Researcher: How does a small helical binder grip a surface where small hydrophobic side chains and glycines lie among charged and polar groups? The target is a dinitrogenase iron-molybdenum cofactor biosynthesis protein from the Terrabacteria group, possibly just one domain of it.

Target sequence: MRILLPVNEQDLKTELSPSFGRALFYMVHETETNETTFIENMAATSPGGAGIKAAQSIVDLHADVVITPRCGENAADVLKAANIRLYQSISETALKNIEAFMNNTLAELTQINPGMHGHGG

Starting binder, 63 residues: SLEEELETLLKVYEALQRIIDRIEEEIKSDPNVSEETKAELRYIIAQQEEVFQRIRRARRMLQ

The predicted pose of the binder on its target:
């Protein structure tokens, strides 16, 4: 299972980025191998559509789960269409958030930000 | 599987179409829509075209 988290540093102990679509990196954690990698988010500097562009990249990475503080409506629509589950992060490190998900203590992300014009992710 | 990938691509295509329809309606109803919104629409249309081409390739491979 691939768990993906928006971050601005390539460090397991970093906090999550508050911006899903404009995070500098995505942390990718493989639960079967316990390996963690970081992927640069090429959408972070897009003039528009960053959330959608990021969501498509995450679909192409075959993520199963996204743990994030926030997610825009359009990005969430794309992720959900691809059967990617969305979870509300807690105010802890990326590693602690992975542990919380694995322990079934994270809530599903149900409060999707309405599609504000020009506010991807 | 290739069949599961095709099913996912079709669902993503439909989600992108719903988003495109929403933004196009917004542009028609608001003469002052931002350039950022127009840029977003162009990116989403381009993404949907790429998904369409992937659907075509997957269908050919399944024959």

Modeller: Every structure and outcome here is computed, with no experimental support. Each variant mutates the best design so far and is compared with it, and only improvements carry forward.

Researcher: Binder E26, in the first helix, hydrogen-bonds to and rests against target H117. Is E26L predicted to compromise binding?

Modeller: Yes, severely, and no reliable bound pose emerges. Leucine cannot make that hydrogen bond, which may matter in this starting interface.

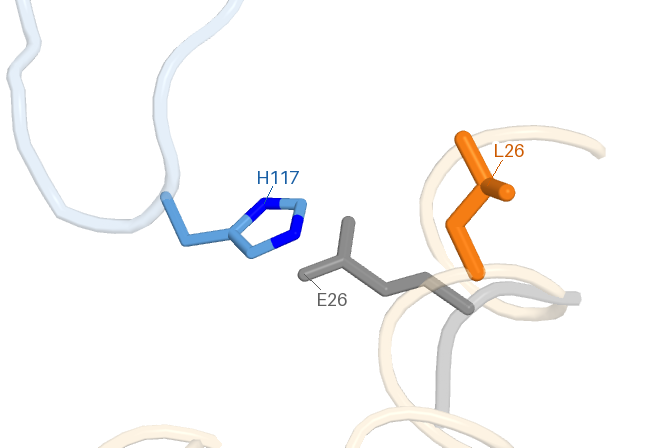
E26L laid onto the earlier design's pose near target H117, with the old side chain gray, the new one orange and target residues blue. In every panel, a dashed line is a polar contact in that particular model; the text follows the consensus of the predictions, so the two can differ.

Researcher: Binder N32 sits in a loop without steady target contact. True or false: N32G would boost predicted affinity.

Modeller: False; it stays about level. Glycine makes no lasting contact either.

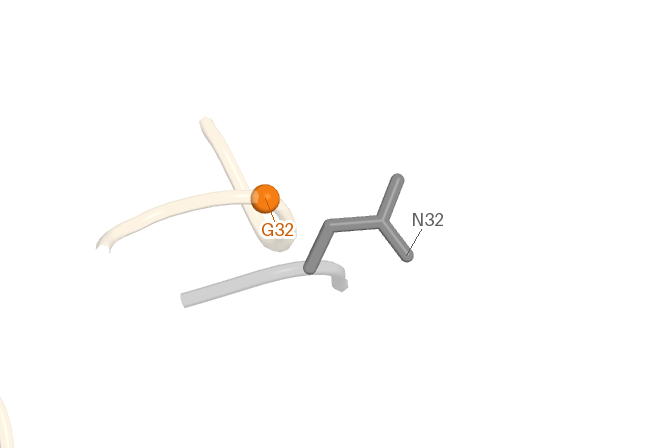
N32G, with no target residue close enough to draw.

Researcher: Binder Q47, in the second helix, lies against target Q56. What would you expect Q47L to do to binding?

Modeller: Probably nothing. Leucine also rests on Q56, suggesting that this contact does not need the binder's amide.

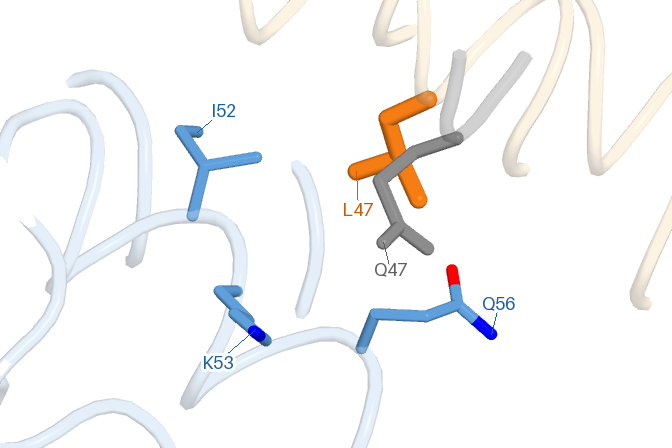
Q47L with target I52, K53 and Q56.

Researcher: Binder V12, in the first helix, touches target A82. Should I expect V12T to boost binding?

Modeller: No, expect a steep decline, with no dependable pose. Threonine has valine's shape but swaps a methyl for a hydroxyl, which is probably costly to bury against alanine.

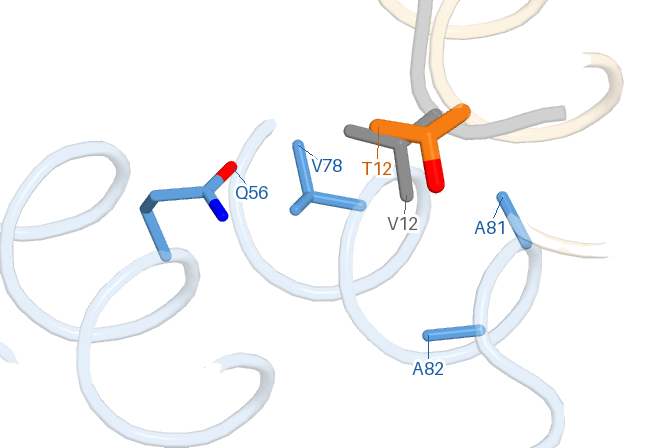
V12T with target Q56, V78, A81 and A82.

Researcher: Binder R22 hydrogen-bonds to target N74 and forms a salt bridge with target D77, while binder R54 pairs with target D60. Does R22I/R54H strengthen predicted binding?

Modeller: No, it gets far weaker, and the pose becomes uncertain. Neither replacement offers arginine's reach or reliable positive charge, but their effects cannot be separated.

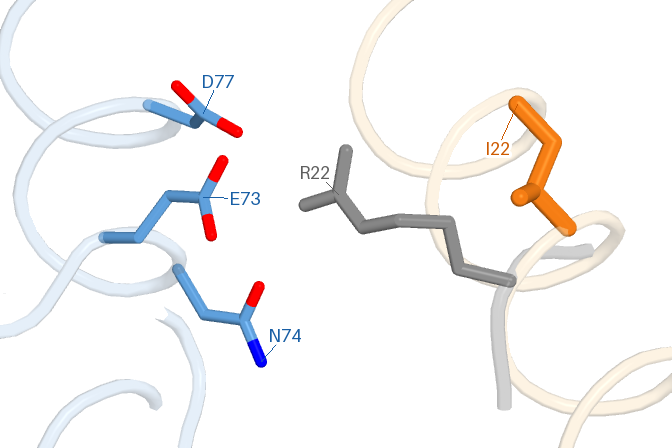
R22I laid onto the earlier design's pose, with target E73, N74 and D77.

Researcher: Binder E40, in the second helix, sits against target G49. Characterise the predicted outcome of E40K.

Modeller: Greatly impaired binding, without a trustworthy pose. Reversing the charge may be unwelcome beside this glycine-rich loop, whose backbone NH groups could favor an acid.

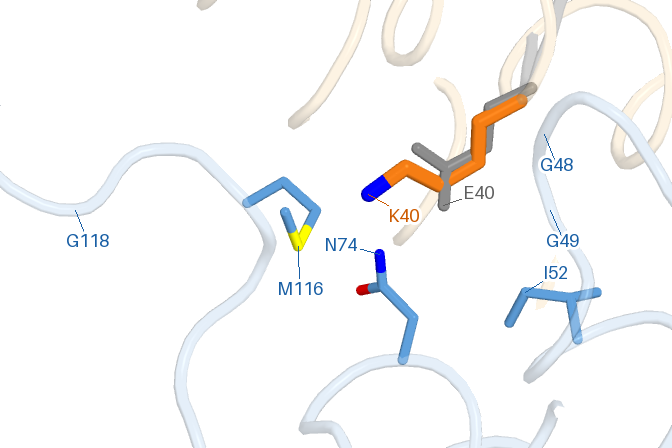
E40K with target G48, G49, I52 and N74.

Researcher: Does E40L, at that same contact with target G49, compromise binding in the model?

Modeller: Yes, heavily, again leaving no clear pose. Since a neutral side chain also suffers, I infer that the carboxylate itself is useful.

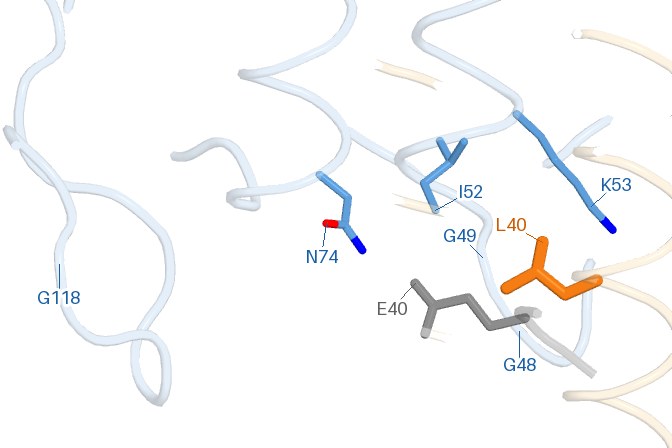
E40L with target G48, G49, I52 and N74.

Researcher: Back to binder Q47, against target Q56. True or false: Q47F would raise predicted affinity.

Modeller: True, and it carries forward. The ring covers Q56 and reaches target V78, which leucine did not, so its broader hydrophobic face probably helps. Hydrogen bonds also appear from binder T8 to target N83, and from binder Y43 and E50 to target Q56.

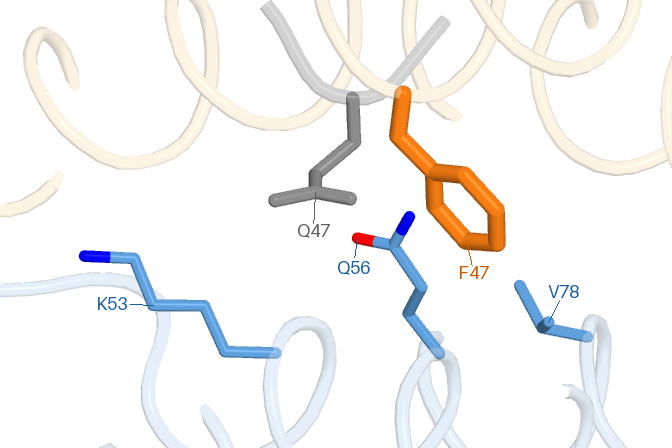
Q47F with target K53, Q56 and V78.

Researcher: With F47 in place, binder N32 still has no stable contact. What would you expect from N32G now?

Modeller: Probably no change in binding. Glycine again stays unengaged, so this loop position seems to contribute little.

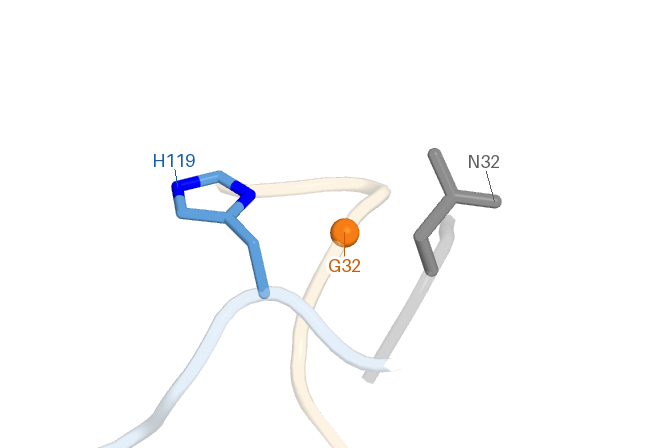
N32G with target H119.

Researcher: Binder K11 leans on target A81, and binder R22 holds target N74 and D77. Should I expect a boost from K11L/R22H?

Modeller: No, expect a large decline. Leucine keeps the A81 contact, but histidine engages nothing steadily. Hydrogen bonds from binder T8 to target N83 and binder E40 to target N74 also disappear. The interface may have shifted, though neither mutation can be singled out.

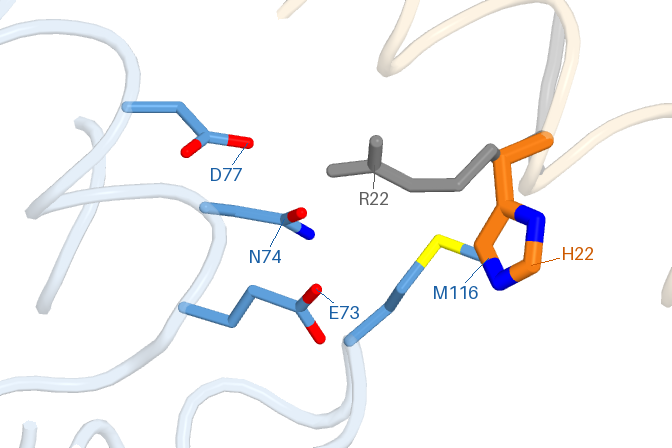
R22H with target E73, N74, D77 and M116.

Researcher: Binder V12 now touches target A81 and A82. Does V12I strengthen modelled binding?

Modeller: Yes, and it joins the best design so far. Isoleucine meets the same alanines, and its extra carbon probably fills the space better while keeping it nonpolar.

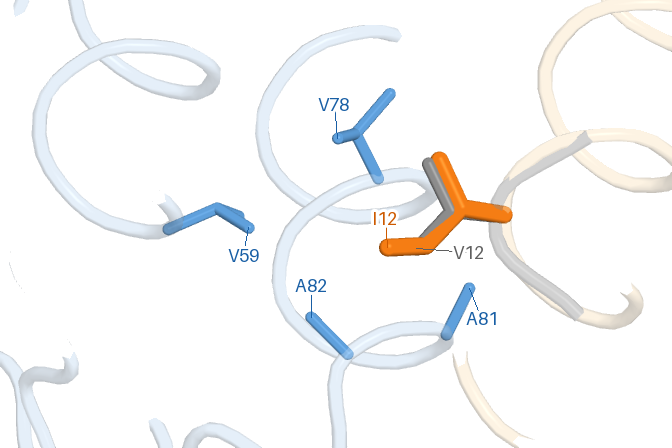
V12I with target V59, V78, A81 and A82.

Researcher: Binder Y43, in the second helix, lies on target I52 and K53 and hydrogen-bonds to target Q56. Characterise the predicted outcome of Y43A.

Modeller: Improved binding, so it is kept. Alanine retains only the K53 contact. Binder T8 loses its bond to target N83 and binder E36 leaves target G48, but binder L16 gains target V78. Removing the ring may let the helices settle better; the contacts alone hardly explain the gain.

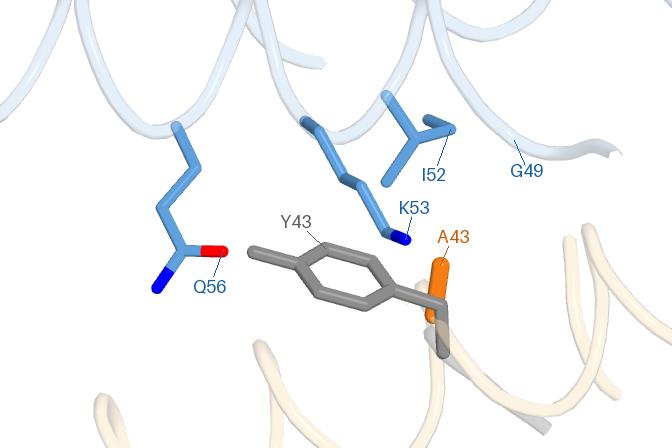
Y43A with target G49, I52, K53 and Q56.

Researcher: Binder L16, in the first helix, now rests on target V78. Is L16R predicted to compromise binding?

Modeller: Yes, drastically, and no convincing pose remains. Arginine probably forces a long, charged side chain into a hydrophobic contact.

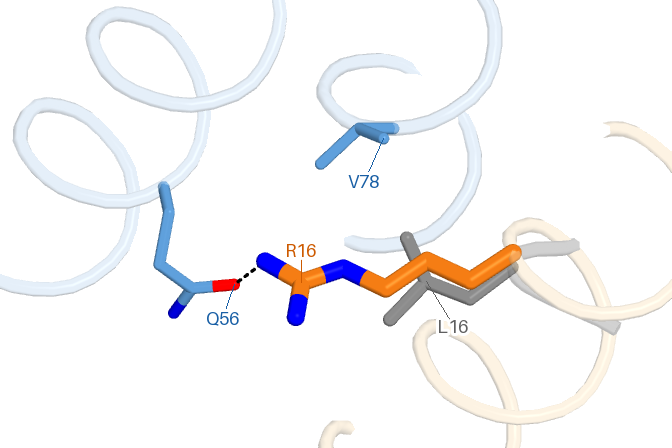
L16R with target Q56 and V78.

Researcher: Binder K11 touches target A81, and binder I44 touches target I52. True or false: K11S/I44S would boost predicted affinity.

Modeller: True, and both carry forward. S11 stays against A81 and hydrogen-bonds to its backbone, while S44 only grazes I52. Binder A43 picks up I52, and binder T8 regains target N83, though binder E40 leaves target G49. Smaller side chains may allow a closer fit, but neither mutation can take the credit alone.

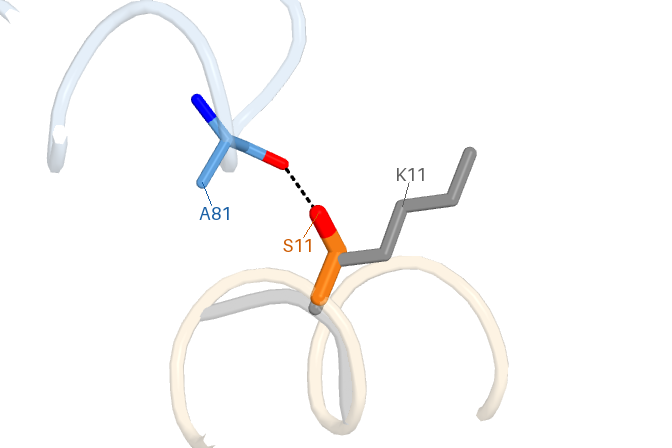
K11S with target A81.

Researcher: Binder I12 contacts target A81 and A82, and binder A39 contacts target G48. What would you expect I12W/A39S to do?

Modeller: Probably weaken binding greatly. Tryptophan keeps both alanines and adds target V59, while serine stays on G48. The ring may be too bulky, or the hydroxyl poorly placed; this pair does not say which.

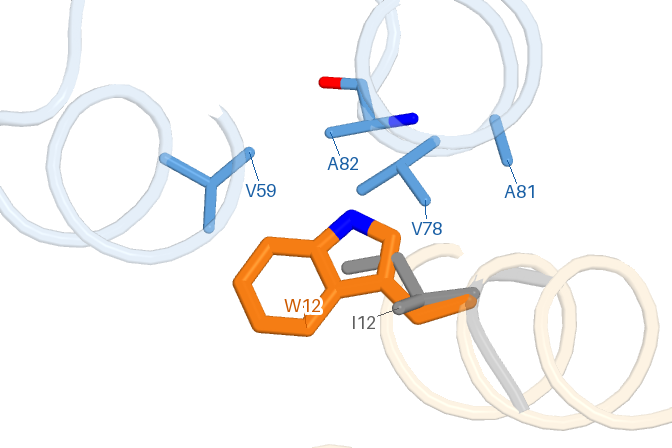
I12W with target V59, V78, A81 and A82.

Researcher: Binder E50 hydrogen-bonds to target Q56 but sits near the like charge of target D60. Should I expect E50L to boost binding?

Modeller: No, expect little change. Leucine only brushes Q56, so losing the hydrogen bond may offset relief from the repulsion.

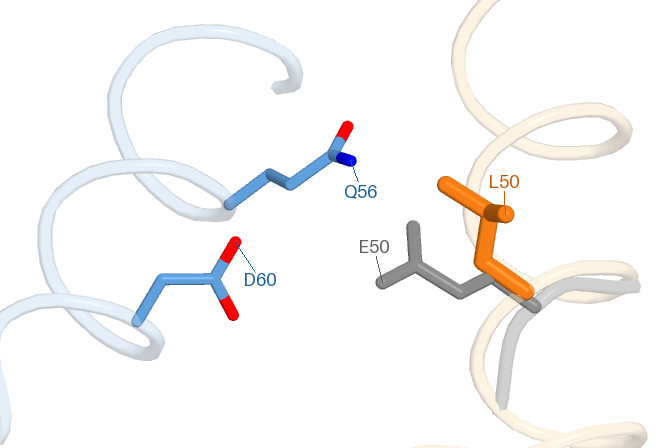
E50L with target Q56 and D60.

Researcher: Binder E26 no longer has a steady target contact. Does E26N strengthen predicted binding?

Modeller: No, it stays about the same, and asparagine makes no lasting contact either. Unlike E26L, this mutation has no bond to target H117 to lose, though asparagine's polarity could also explain the difference.

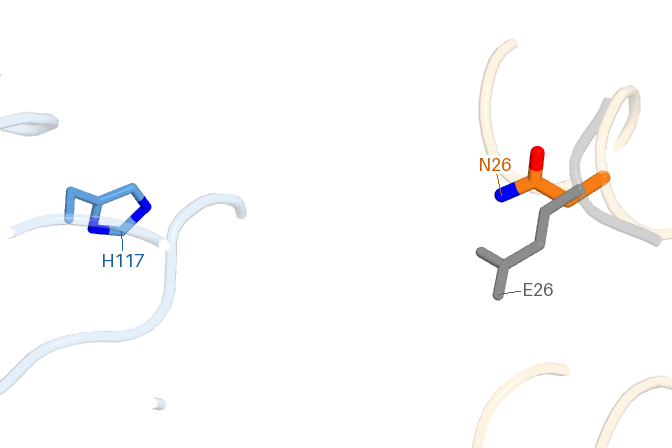
E26N with target H117.

Researcher: Binder R22 still bonds to target N74 and D77. Characterise the predicted outcome of R22N.

Modeller: Essentially unchanged binding, although asparagine holds neither partner. These exposed polar contacts may add little once the cost of shedding water is paid.

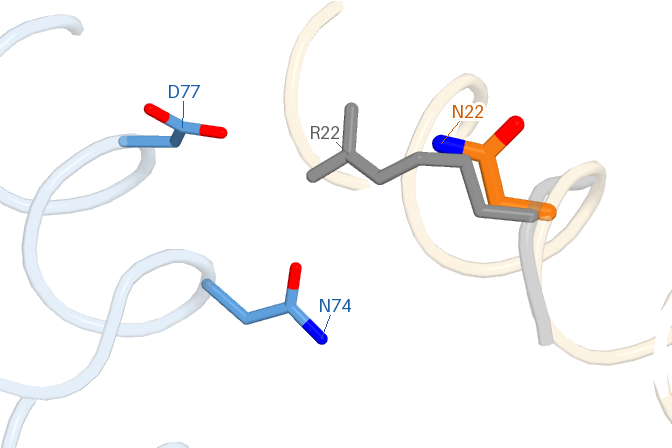
R22N with target N74 and D77.

Researcher: Does R22T, at the same contact with target N74 and D77, compromise modelled binding?

Modeller: No, it roughly matches the best design so far, also without steady contacts. Arginine appears dispensable here. The earlier declines involving this position could reflect the accompanying mutations, the different replacements or the less developed interface.

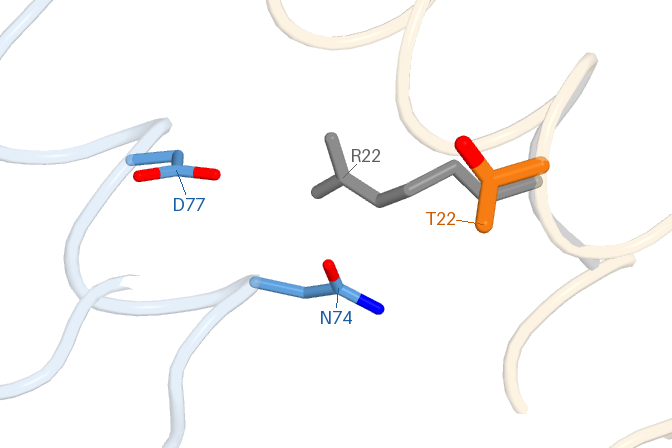
R22T with target N74 and D77.

Researcher: Which design is best overall?

Modeller: The one carrying K11S/V12I/Y43A/I44S/Q47F. Its predicted binding is far better than the start's, with a confidently modelled interface.

Final binder: SLEEELETLLSIYEALQRIIDRIEEEIKSDPNVSEETKAELRASIAFQEEVFQRIRRARRMLQ

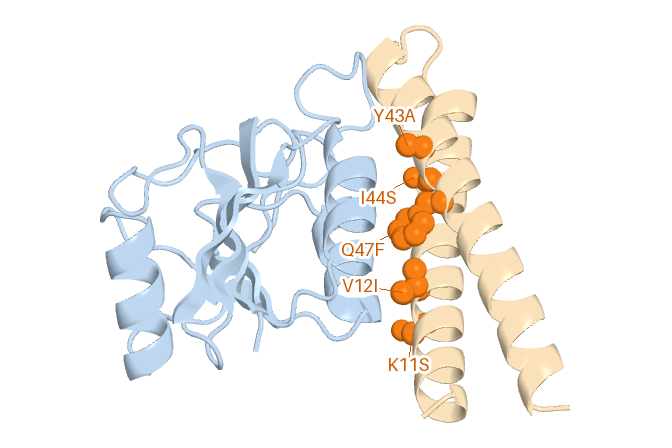
The final complex, with the target pale blue, the binder pale orange and side chains that differ from the start as orange spheres.

Researcher: What does this target want from a binder?

Modeller: The predictions favor well-fitted hydrophobic side chains on the first helix: isoleucine at binder position 12 against target A81 and A82, and leucine at 16 against target V78. On the second helix they favor phenylalanine at 47 over target Q56, a small residue at 43 against target I52 and K53, and glutamate at 40, which hydrogen-bonds to target N74. Serines at 11 and 44 are supported only as a pair.

Around these, binder T8 bonds to target N83, binder I19 touches target N74, binder E36 pairs with the target's own R22, and binder R54 pairs with target D60, though none is varied alone. Binder positions 22, 26 and 50 tolerate the single mutations tried in the final design, and position 32 accepts glycine in earlier ones.

The predictions argue against a hydroxyl at 12, a positive charge at 16, and lysine or leucine at 40, with possible cautions about tryptophan at 12 and leucine at 26. They seem to reward fit more than extra bulk or extra contacts.